Designing a nanobody against a KaiC domain-containing protein

The target, a KaiC domain-containing protein: MNEMELNQVRHPKKQALQTNISGFDALFNDGGIPTGSTVLIAGSTGTGKSTLCRQICYNALKSGSRCMYVSFEESKQQIMESMQSFGWNVSEFVESGQFVIQNINPLDILRMKFGSLGGSGSATELSSKVKPLVIPTELNPEIIVVDSLSAIIAASLTKEKNYRVYLQQLFSFFKDTKATSLLVTETGPIPIRFSESGIEEFLADGIIVLYNIQKTEGKVNALEVLKMRYGQHSKHIVEMNITQNGIEVFPDRNITI

The starting nanobody, numbered sequentially along its chain: DVQLVESGGGLVQPGGSLRLSCAASGFTFSDYTMGWFRQAPGKEREFIGAISARKGSTYYAVSEKGRFTISRDNSKNTLYLQMNSLRPEDTAVYYCAAVHRRRIGNGYKFSEYWGQGTLVTVSS

This is the structural model for those sequences.
Amino acid sequence: MNEMELNQVRHPKKQALQTNISGFDALFNDGGIPTGSTVLIAGSTGTGKSTLCRQICYNALKSGSRCMYVSFEESKQQIMESMQSFGWNVSEFVESGQFVIQNINPLDILRMKFGSLGGSGSATELSSKVKPLVIPTELNPEIIVVDSLSAIIAASLTKEKNYRVYLQQLFSFFKDTKATSLLVTETGPIPIRFSESGIEEFLADGIIVLYNIQKTEGKVNALEVLKMRYGQHSKHIVEMNITQNGIEVFPDRNITI
Amino acid sequence: DVQLVESGGGLVQPGGSLRLSCAASGFTFSDYTMGWFRQAPGKEREFIGAISARKGSTYYAVSEKGRFTISRDNSKNTLYLQMNSLRPEDTAVYYCAAVHRRRIGNGYKFSEYWGQGTLVTVSS
């Protein structure tokens, strides 16, 4: 049995979340991100991580899906304005409650104690202990974005144990919701924060990495599906572009680094 | 070639204990984060816990807190799972897994390997 056949036996096939981002869904043999997956969206500043997640949300909202966006760095208004700059008007989805955007001060995460989250871990208990992280029980989001884990890491300073407890509870919570979760994280040139323990990569079902690559003719944006547990995917780093209308991916344009 | 081989599974009575081993070869064991998963019949694969590279910091799923202990012996390239106070619902195939990510220029190389599993049956 090869590695891919073993993965299929251990990871039952799931339905695909079609992102409808040009060229992106073609990177997955089943036509999109396996639903219910927890996926790290990694890359350095300015590579388009937040843009990718916001575009996925916008396309899903237009298709009737419910989305939740948790930001530690940008206000709700800033996120809506940024999406509008790509022509993604989400105001009606926000007003109707189909799209819930929360801005959370990362220092409020530091007030969480292990014991207070280590209880039942229910959605009700999580929202009472992660002020103001509130997941409306009526929403039942199909997509949850957390932007970003880097803010939580930075707020944790040298308290790695608290960060690990929070991650454990966050990943457990996402499994219970069955939503497709996109977790934005910084990979920087020095990956001490991200790869030091390897736990995030181990817990995540998938990893998508965005790059800015210096070439002779200038910088090139690129994207790679580094890992995905619930199906086959392209093994190449492919060219991508961030246009005025959003991200487009070129699955036939391989980049060697 | 990379291999992860689990052993130590078998039949055990409720309340009993088992120690599983995962022998690794074909890669630099100390560089990898190691972990245990299980899959009961008709259910999705479930994360049990992990132990980080080198230092061996441990991380456990909330549901298994207190009954299971993960350890590694880097000199023997072996991962262990000590299971105590076993219950019938612990009946499953237990898998070890290994992951490593390293930077290569502006990109990354990611490796993930799985064992073939060992069956644990908890039954009177």
């Amino acid at each position: 049995m090869n590695e891919m056949e073993l993965n299929q036996v251990r990871h039952p096939k799931k339905q695909a979340l079609q992102t409808n981002i040009s060229g992106f869904d073609a990177l997955f043999n089943d036509g999109g991100i396996p639903t219910g997956s927890t996926v790290l969206i990694a890359g350095s500043t300015g590579t388009g991580k937040s843009t990718l997640c916001r575009q996925i949300c916008y396309n899903a909202l237009k298709s009737g899906s419910r989305c939740m966006y948790v930001s530690f760095e940008e206000s709700k208004q800033q996120i809506m304005e940024s999406m509008q700059s790509f022509g993604w008007n989400v105001s009606e989805f926000v007003e109707s409650g189909q799209f819930v955007i929360q801005n959370i001060n990362p220092l409020d995460i530091l007030r969480m104690k292990f014991g207070s989250l280590g209880g039942s871990g229910s959605a009700t208990e999580l929202s009472s202990k992660v002020k103001p992280l509130v997941i409306p029980t009526e929403l039942n989001p199909e997509i949850i974005v957390v932007d970003s884990l880097s803010a939580i890491i930075a707020a944790s300073l040298t308290k790695e144990k608290n960060y690990r407890v929070y991650l454990q509870q966050l990943f457990s919570f996402f499994k219970d919701t069955k939503a497709t979760s996109l977790l934005v994280t910084e990979t920087g040139p020095i990956p001490i924060r991200f790869s030091e323990s390897g736990i995030e990569e181990f817990l995540a079902d998938g990893i998508i990495v965005l790059y800015n690559i210096q070439k002779t003719e200038g910088k090139v944006n690129a994207l790679e599906v580094l890992k995905m547990r619930y199906g086959q995917h392209s093994k190449h780093i492919v060219e991508m572009n961030i246009t005025q209308n959003g991200i487009e991916v070129f699955p036939d344009r391989n980049i060697t680094i | 070639d990379v291999q992860l081989v689990e052993s130590g599974g078998g039949l055990v009575q409720p309340g009993g204990s088992l120690r599983l081993s995962c022998a690794a070869s074909g890669f630099t064991f100390s560089d990898y984060t190691m972990g245990w998963f299980r899959q009961a019949p008709g259910k999705e694969r479930e994360f049990i816990g992990a132990i980080s590279a080198r230092k061996g910091s441990t991380y456990y799923a909330v549901s298994e807190k207190g009954r299971f202990t993960i350890s590694r012996d880097n000199s023997k390239n072996t991962l262990y799972l000590q299971m105590n106070s076993l219950r019938p619902e612990d009946t499953a195939v237990y898998y070890c897994a290994a992951v490593h990510r390293r930077r290569i220029g502006n990109g990354y190389k990611f490796s993930e390997y799985w064992g073939q599993g060992t069956l644990v049956t908890v039954s009177s």

All structures and binding outcomes here are computed predictions, not experimental measurements.

1. What is the verdict on Gly35Trp: tighter, looser or unchanged binding? Far looser, by prediction. Gly35, in the binder's CDR1 loop, only grazes the target's Phe202, and with tryptophan there the binder finds no reliable placement. The bulky double ring probably needs more room than the site offers. The starting design remains the running best.

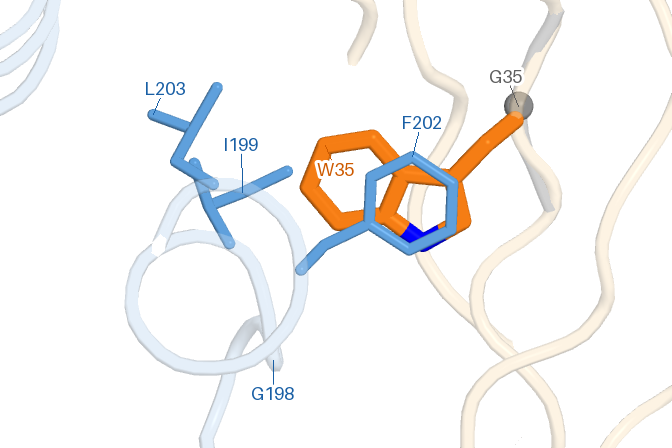
Gly35Trp laid onto the earlier pose, with the old residue gray, the new side chain orange and target residues, including Ile199 and Phe202, blue. Each close-up shows one of several predicted models, with close polar atoms joined by dashes; some don't hold up in repeat predictions, and the text doesn't count them.

2. Is the Phe110Tyr variant going to bind the target worse? No, it is predicted to bind better. Phe110 in CDR3 rests against the target's Ile207, Leu226 and Lys227. Tyrosine keeps that packing and adds a hydrogen bond to Lys227, so the gain plausibly comes from giving a well-placed ring a polar group. Phe110Tyr is carried forward.

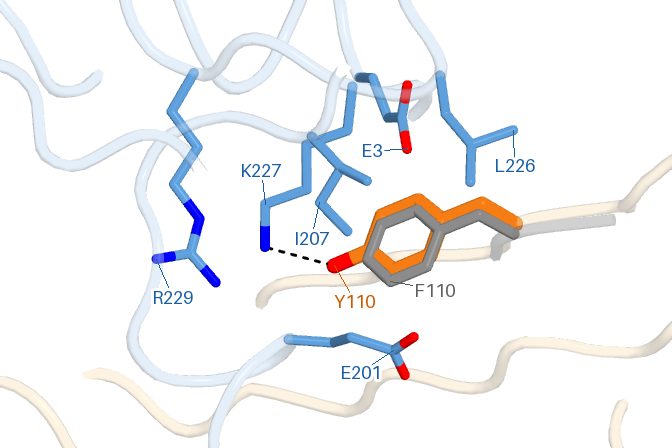
Phe110Tyr beside target residues Ile207, Leu226 and Lys227.

3. Suppose Thr33Asn is swapped in. Would that be an upgrade for binding? No, a predicted downgrade. Thr33 in CDR1 hydrogen-bonds to the backbone of the target's Ser197 and leans on its Phe202. Asparagine bonds to the neighboring Gly198 backbone instead and gives up the packing, perhaps because it lacks threonine's methyl group. The binder's Tyr108 also loses its hydrogen bond to the backbone of target Thr187. Threonine stays.

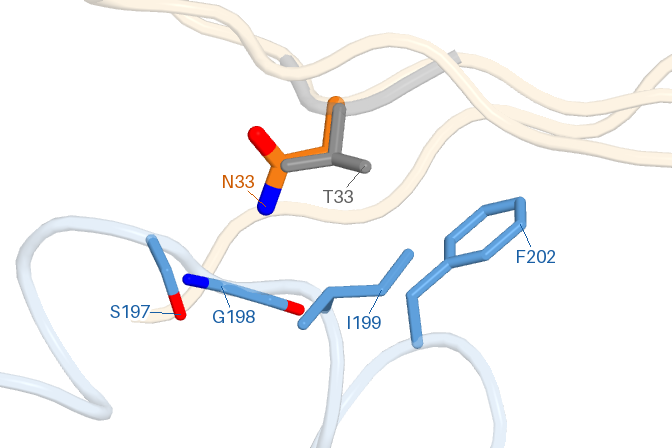
Thr33Asn with target residues Ser197, Gly198 and Phe202.

4. Is binding lower or higher after Arg101Glu? Lower, as computed. Arg101 in CDR3 forms a salt bridge with the target's Glu201. Glutamate touches target Phe194 but puts a negative charge close to Glu201, and trading attraction for repulsion is the likely cause of the loss. The binder also shifts, and its Tyr108 again loses the bond to the target's Thr187 backbone. The substitution is dropped.

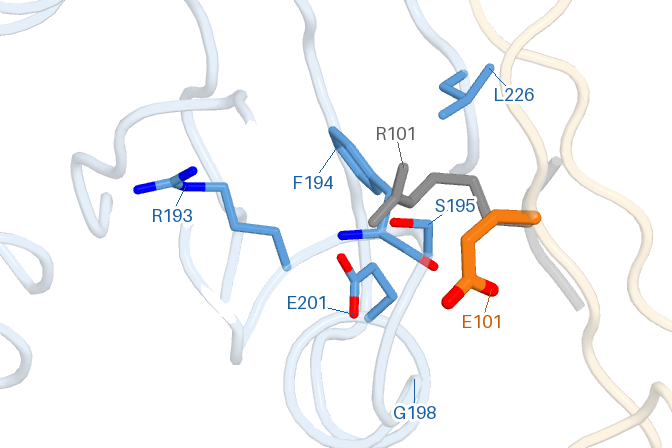
Arg101Glu near target residues Phe194 and Glu201.

5. Are Thr33Gln, Gly35Val, Thr58Gln and Gly107Leu tolerated together without loss of affinity? No, predicted affinity falls sharply. In the running best, Thr33 contacts target Ser197 and Phe202, and the backbone of Thr58 in CDR2 hydrogen-bonds to target Arg164. Gly35 brushes target Phe202, while Gly107 in CDR3 skims target Tyr211 and Ile257. Every replacement is larger, so crowding is possible, but the variant has no dependable bound model and no single substitution can be blamed. None is kept.

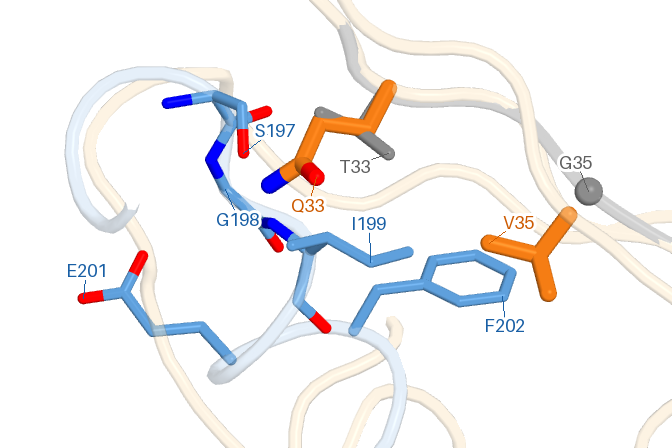
Thr33Gln and Gly35Val laid onto the earlier pose, with target residues Ser197, Gly198 and Phe202.

6. Were the binder to carry Ala53Gly, how would it fare relative to the running best? Worse, the prediction says. Ala53 in CDR2 has only a glancing contact with the target's Ser197, and glycine makes no lasting contact. So small a difference hardly explains the result, though glycine may make the loop more flexible and costlier to hold in place. Alanine stays.

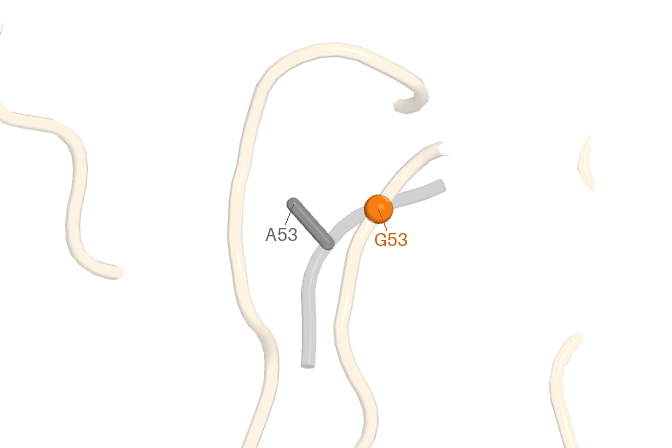
Ala53Gly, with no target residue close enough to be drawn.

7. Does Gly35Ile make binding tighter, looser or the same? Tighter, by prediction. Isoleucine presses against the target's Phe202, which glycine scarcely reaches. It seems to fill a hydrophobic space too small for tryptophan. The binder also resettles: its Phe47 gains contact with target Gln168, its Ala50 meets target Ile199, and its Tyr59 hydrogen-bonds to target Glu160. In exchange, binder Thr33 and Phe47 leave Phe202, and binder Glu44 loses a salt bridge to target Lys14. Gly35Ile joins Phe110Tyr in the running best.

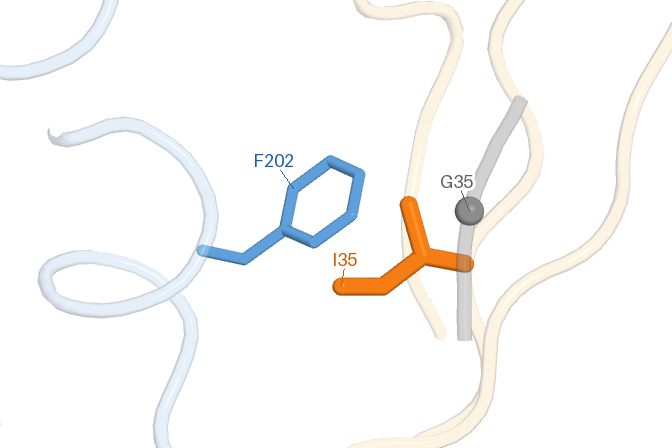
Gly35Ile beside target residue Phe202.

8. Is a variant with Ile35Gly, Ser57Thr, Gly107Arg and Tyr110Phe going to bind worse? Yes, it is predicted to. Both retained substitutions are undone, which removes Ile35's packing against target Phe202 and the hydrogen bond that Tyr110 now makes to that residue's backbone. The pose shifts and new contacts appear: Thr57 in CDR2 reaches target Arg164, while Arg107 forms a salt bridge with target Glu224 and lies against target Ile237 and Ile257. Rounds 2 and 7 suggest that the reversions outweigh whatever these additions offer, although this round cannot separate them. The running best is unchanged.

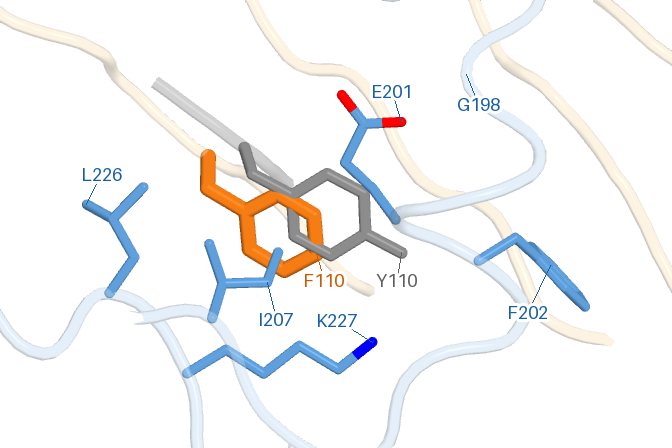
Tyr110Phe with target residues Glu201, Phe202, Ile207 and Lys227.

9. Suppose the binder takes on Lys55Arg. Would binding get an upgrade? No, the prediction is more of a wash. Neither side chain at this CDR2 position stays in touch with the target, and the positive charge is preserved. Some contacts rearrange elsewhere, with binder Tyr59 trading its hydrogen bond to target Glu160 for one to the backbone of target Arg164, but to no evident net effect. Lysine remains in the running best.

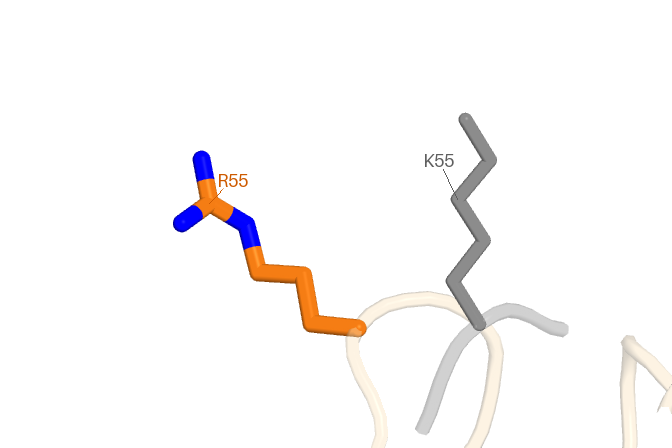
Lys55Arg, with no target residue near enough to appear.

10. Is binding lower or higher after Ser52Thr, Lys55Arg, Arg101Lys and Arg103Ile? Higher, as computed. Lys101 keeps the salt bridge to target Glu201 and, in place of arginine's contact with target Glu196, nestles against Ser195 and Gly198 and hydrogen-bonds to the Ser195 backbone. Farther along CDR3, Ile103 packs against target Thr187, whose backbone had been hydrogen-bonded to Arg103. In CDR2, Thr52 only just reaches target Ser197 and Ile199, and Arg55 holds no contact. A closer CDR3 fit is a reasonable explanation, especially as Lys55Arg alone changes little, but no one substitution can take the credit. All four are carried forward.

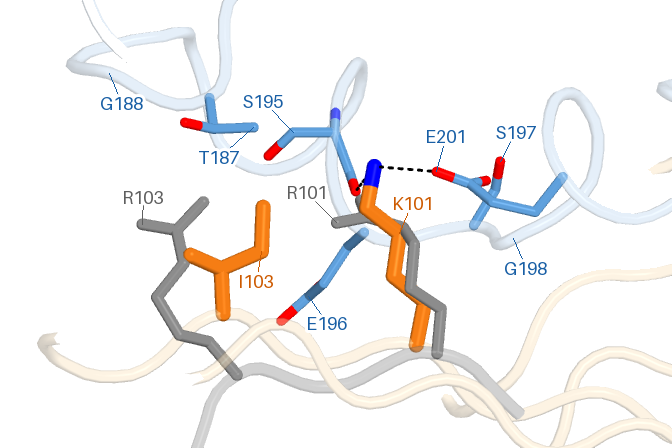
Arg101Lys and Arg103Ile with target residues Thr187, Ser195, Gly198 and Glu201.

11. Is Tyr110Ala tolerated without loss of affinity? No, a large loss is predicted. Tyr110 lies against the target's Glu201, Ile207 and Lys227 and hydrogen-bonds to its Phe202 backbone. With alanine, no trustworthy bound arrangement emerges. A methyl group presumably cannot span the surface that the ring covers, and it offers no hydroxyl. Tyrosine stays.

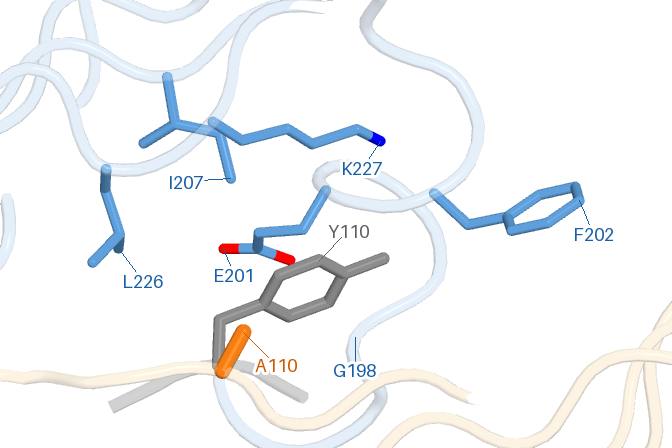
Tyr110Ala laid onto the earlier pose, with target residues Glu201, Phe202, Ile207 and Lys227.

12. Were the binder to carry Ile35Gly, Lys101Phe, Ile104Val and Tyr110Phe, how would it compare with the running best? It is expected to fare far worse. The binder adopts a different pose, without Ile35's packing on target Phe202 or Lys101's salt bridge to target Glu201. Phe101 now meets target Leu40 and Thr185, Val104 in CDR3 picks up target Ile199, and Phe110 moves to target Ile153 and Tyr163. Changing several anchoring residues at once probably unseats the binder, though the share of each is unknown. The set is discarded.

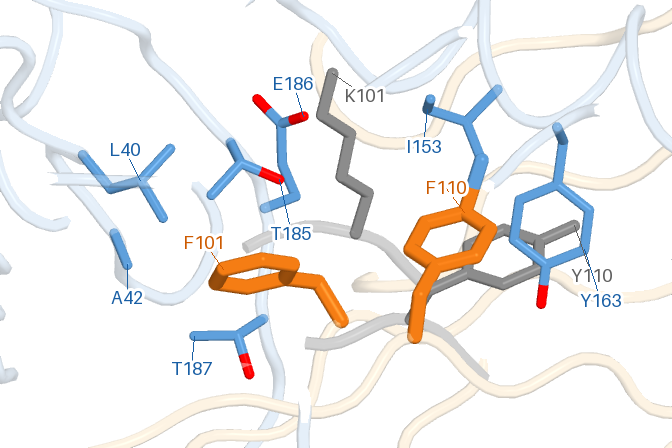
Lys101Phe and Tyr110Phe, with the old binder laid onto the new pose, near target residues Leu40, Ile153, Tyr163 and Thr185.

13. What is the verdict on Tyr108Pro: tighter, looser or the same? Much looser, by prediction. Tyr108 in CDR3 sits among the target's Ala42, Thr187, Glu201, Val209 and Leu226 and hydrogen-bonds to Glu201. The proline variant cannot be placed on the target with any certainty. Proline both removes the aromatic ring and constrains the backbone, and either could account for the loss. Tyr108 is retained.

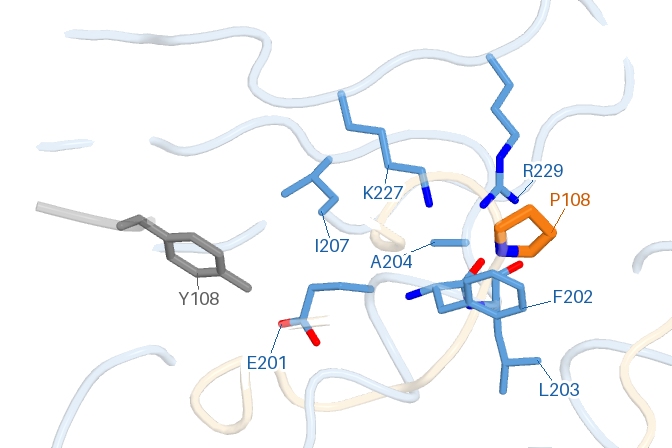
Tyr108Pro laid onto the earlier pose, with target residues Glu201, Phe202 and Ile207.

14. Is the Tyr110Arg variant going to bind the target worse? Yes, far worse in the prediction, with no convincing pose to replace tyrosine's fit against target Glu201, Ile207 and Lys227. Arginine would bring a positive charge near the target's Lys227 and Arg229, which may hurt. Yet uncharged alanine also fares badly, so the missing ring is the simpler shared explanation. The running best stands.

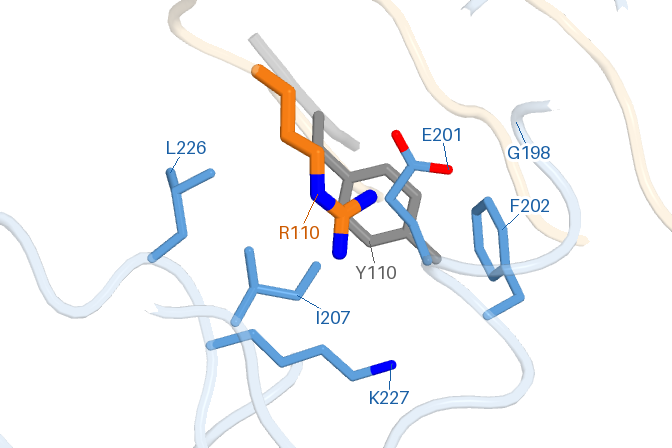
Tyr110Arg with target residues Glu201, Phe202, Ile207 and Lys227.

The best design overall comes from round 10. It carries Gly35Ile, Ser52Thr, Lys55Arg, Arg101Lys, Arg103Ile and Phe110Tyr, has a confidently modelled interface, and is predicted to bind far better than the starting nanobody.

Its sequence: DVQLVESGGGLVQPGGSLRLSCAASGFTFSDYTMIWFRQAPGKEREFIGAITARRGSTYYAVSEKGRFTISRDNSKNTLYLQMNSLRPEDTAVYYCAAVHKRIIGNGYKYSEYWGQGTLVTVSS

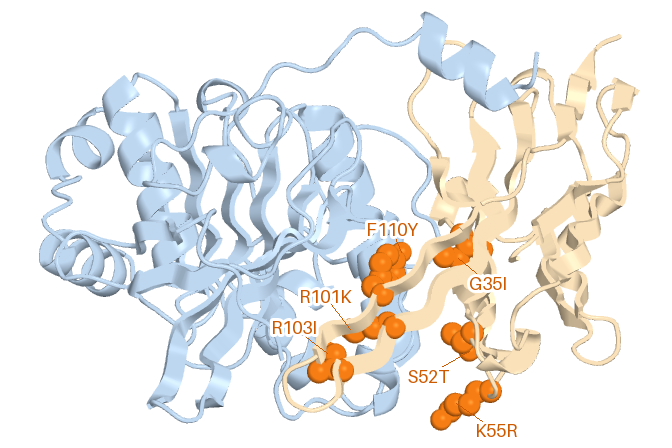
The whole final complex, with the target pale blue, the binder pale orange and the side chains that differ from the start as orange spheres.

What does this target want from a binder? The predictions favor a snug hydrophobic cradle for the target's Phe202, built from the binder's Ile35, Phe37, Phe47, Ala97 and Val99, with isoleucine at 35 preferred to both glycine and tryptophan. In CDR3 they favor tyrosines at 108 and 110, which combine broad packing with hydrogen bonding, and a positive side chain at 101 facing target Glu201. The binder's Glu112 adds salt bridges to target Lys227 and Arg229, although no round tests it. Threonine is preferred to asparagine at binder position 33, and alanine to glycine at 53. The predictions argue against excess bulk at 35, a negative charge at 101, proline at 108 and loss of the aromatic ring at 110.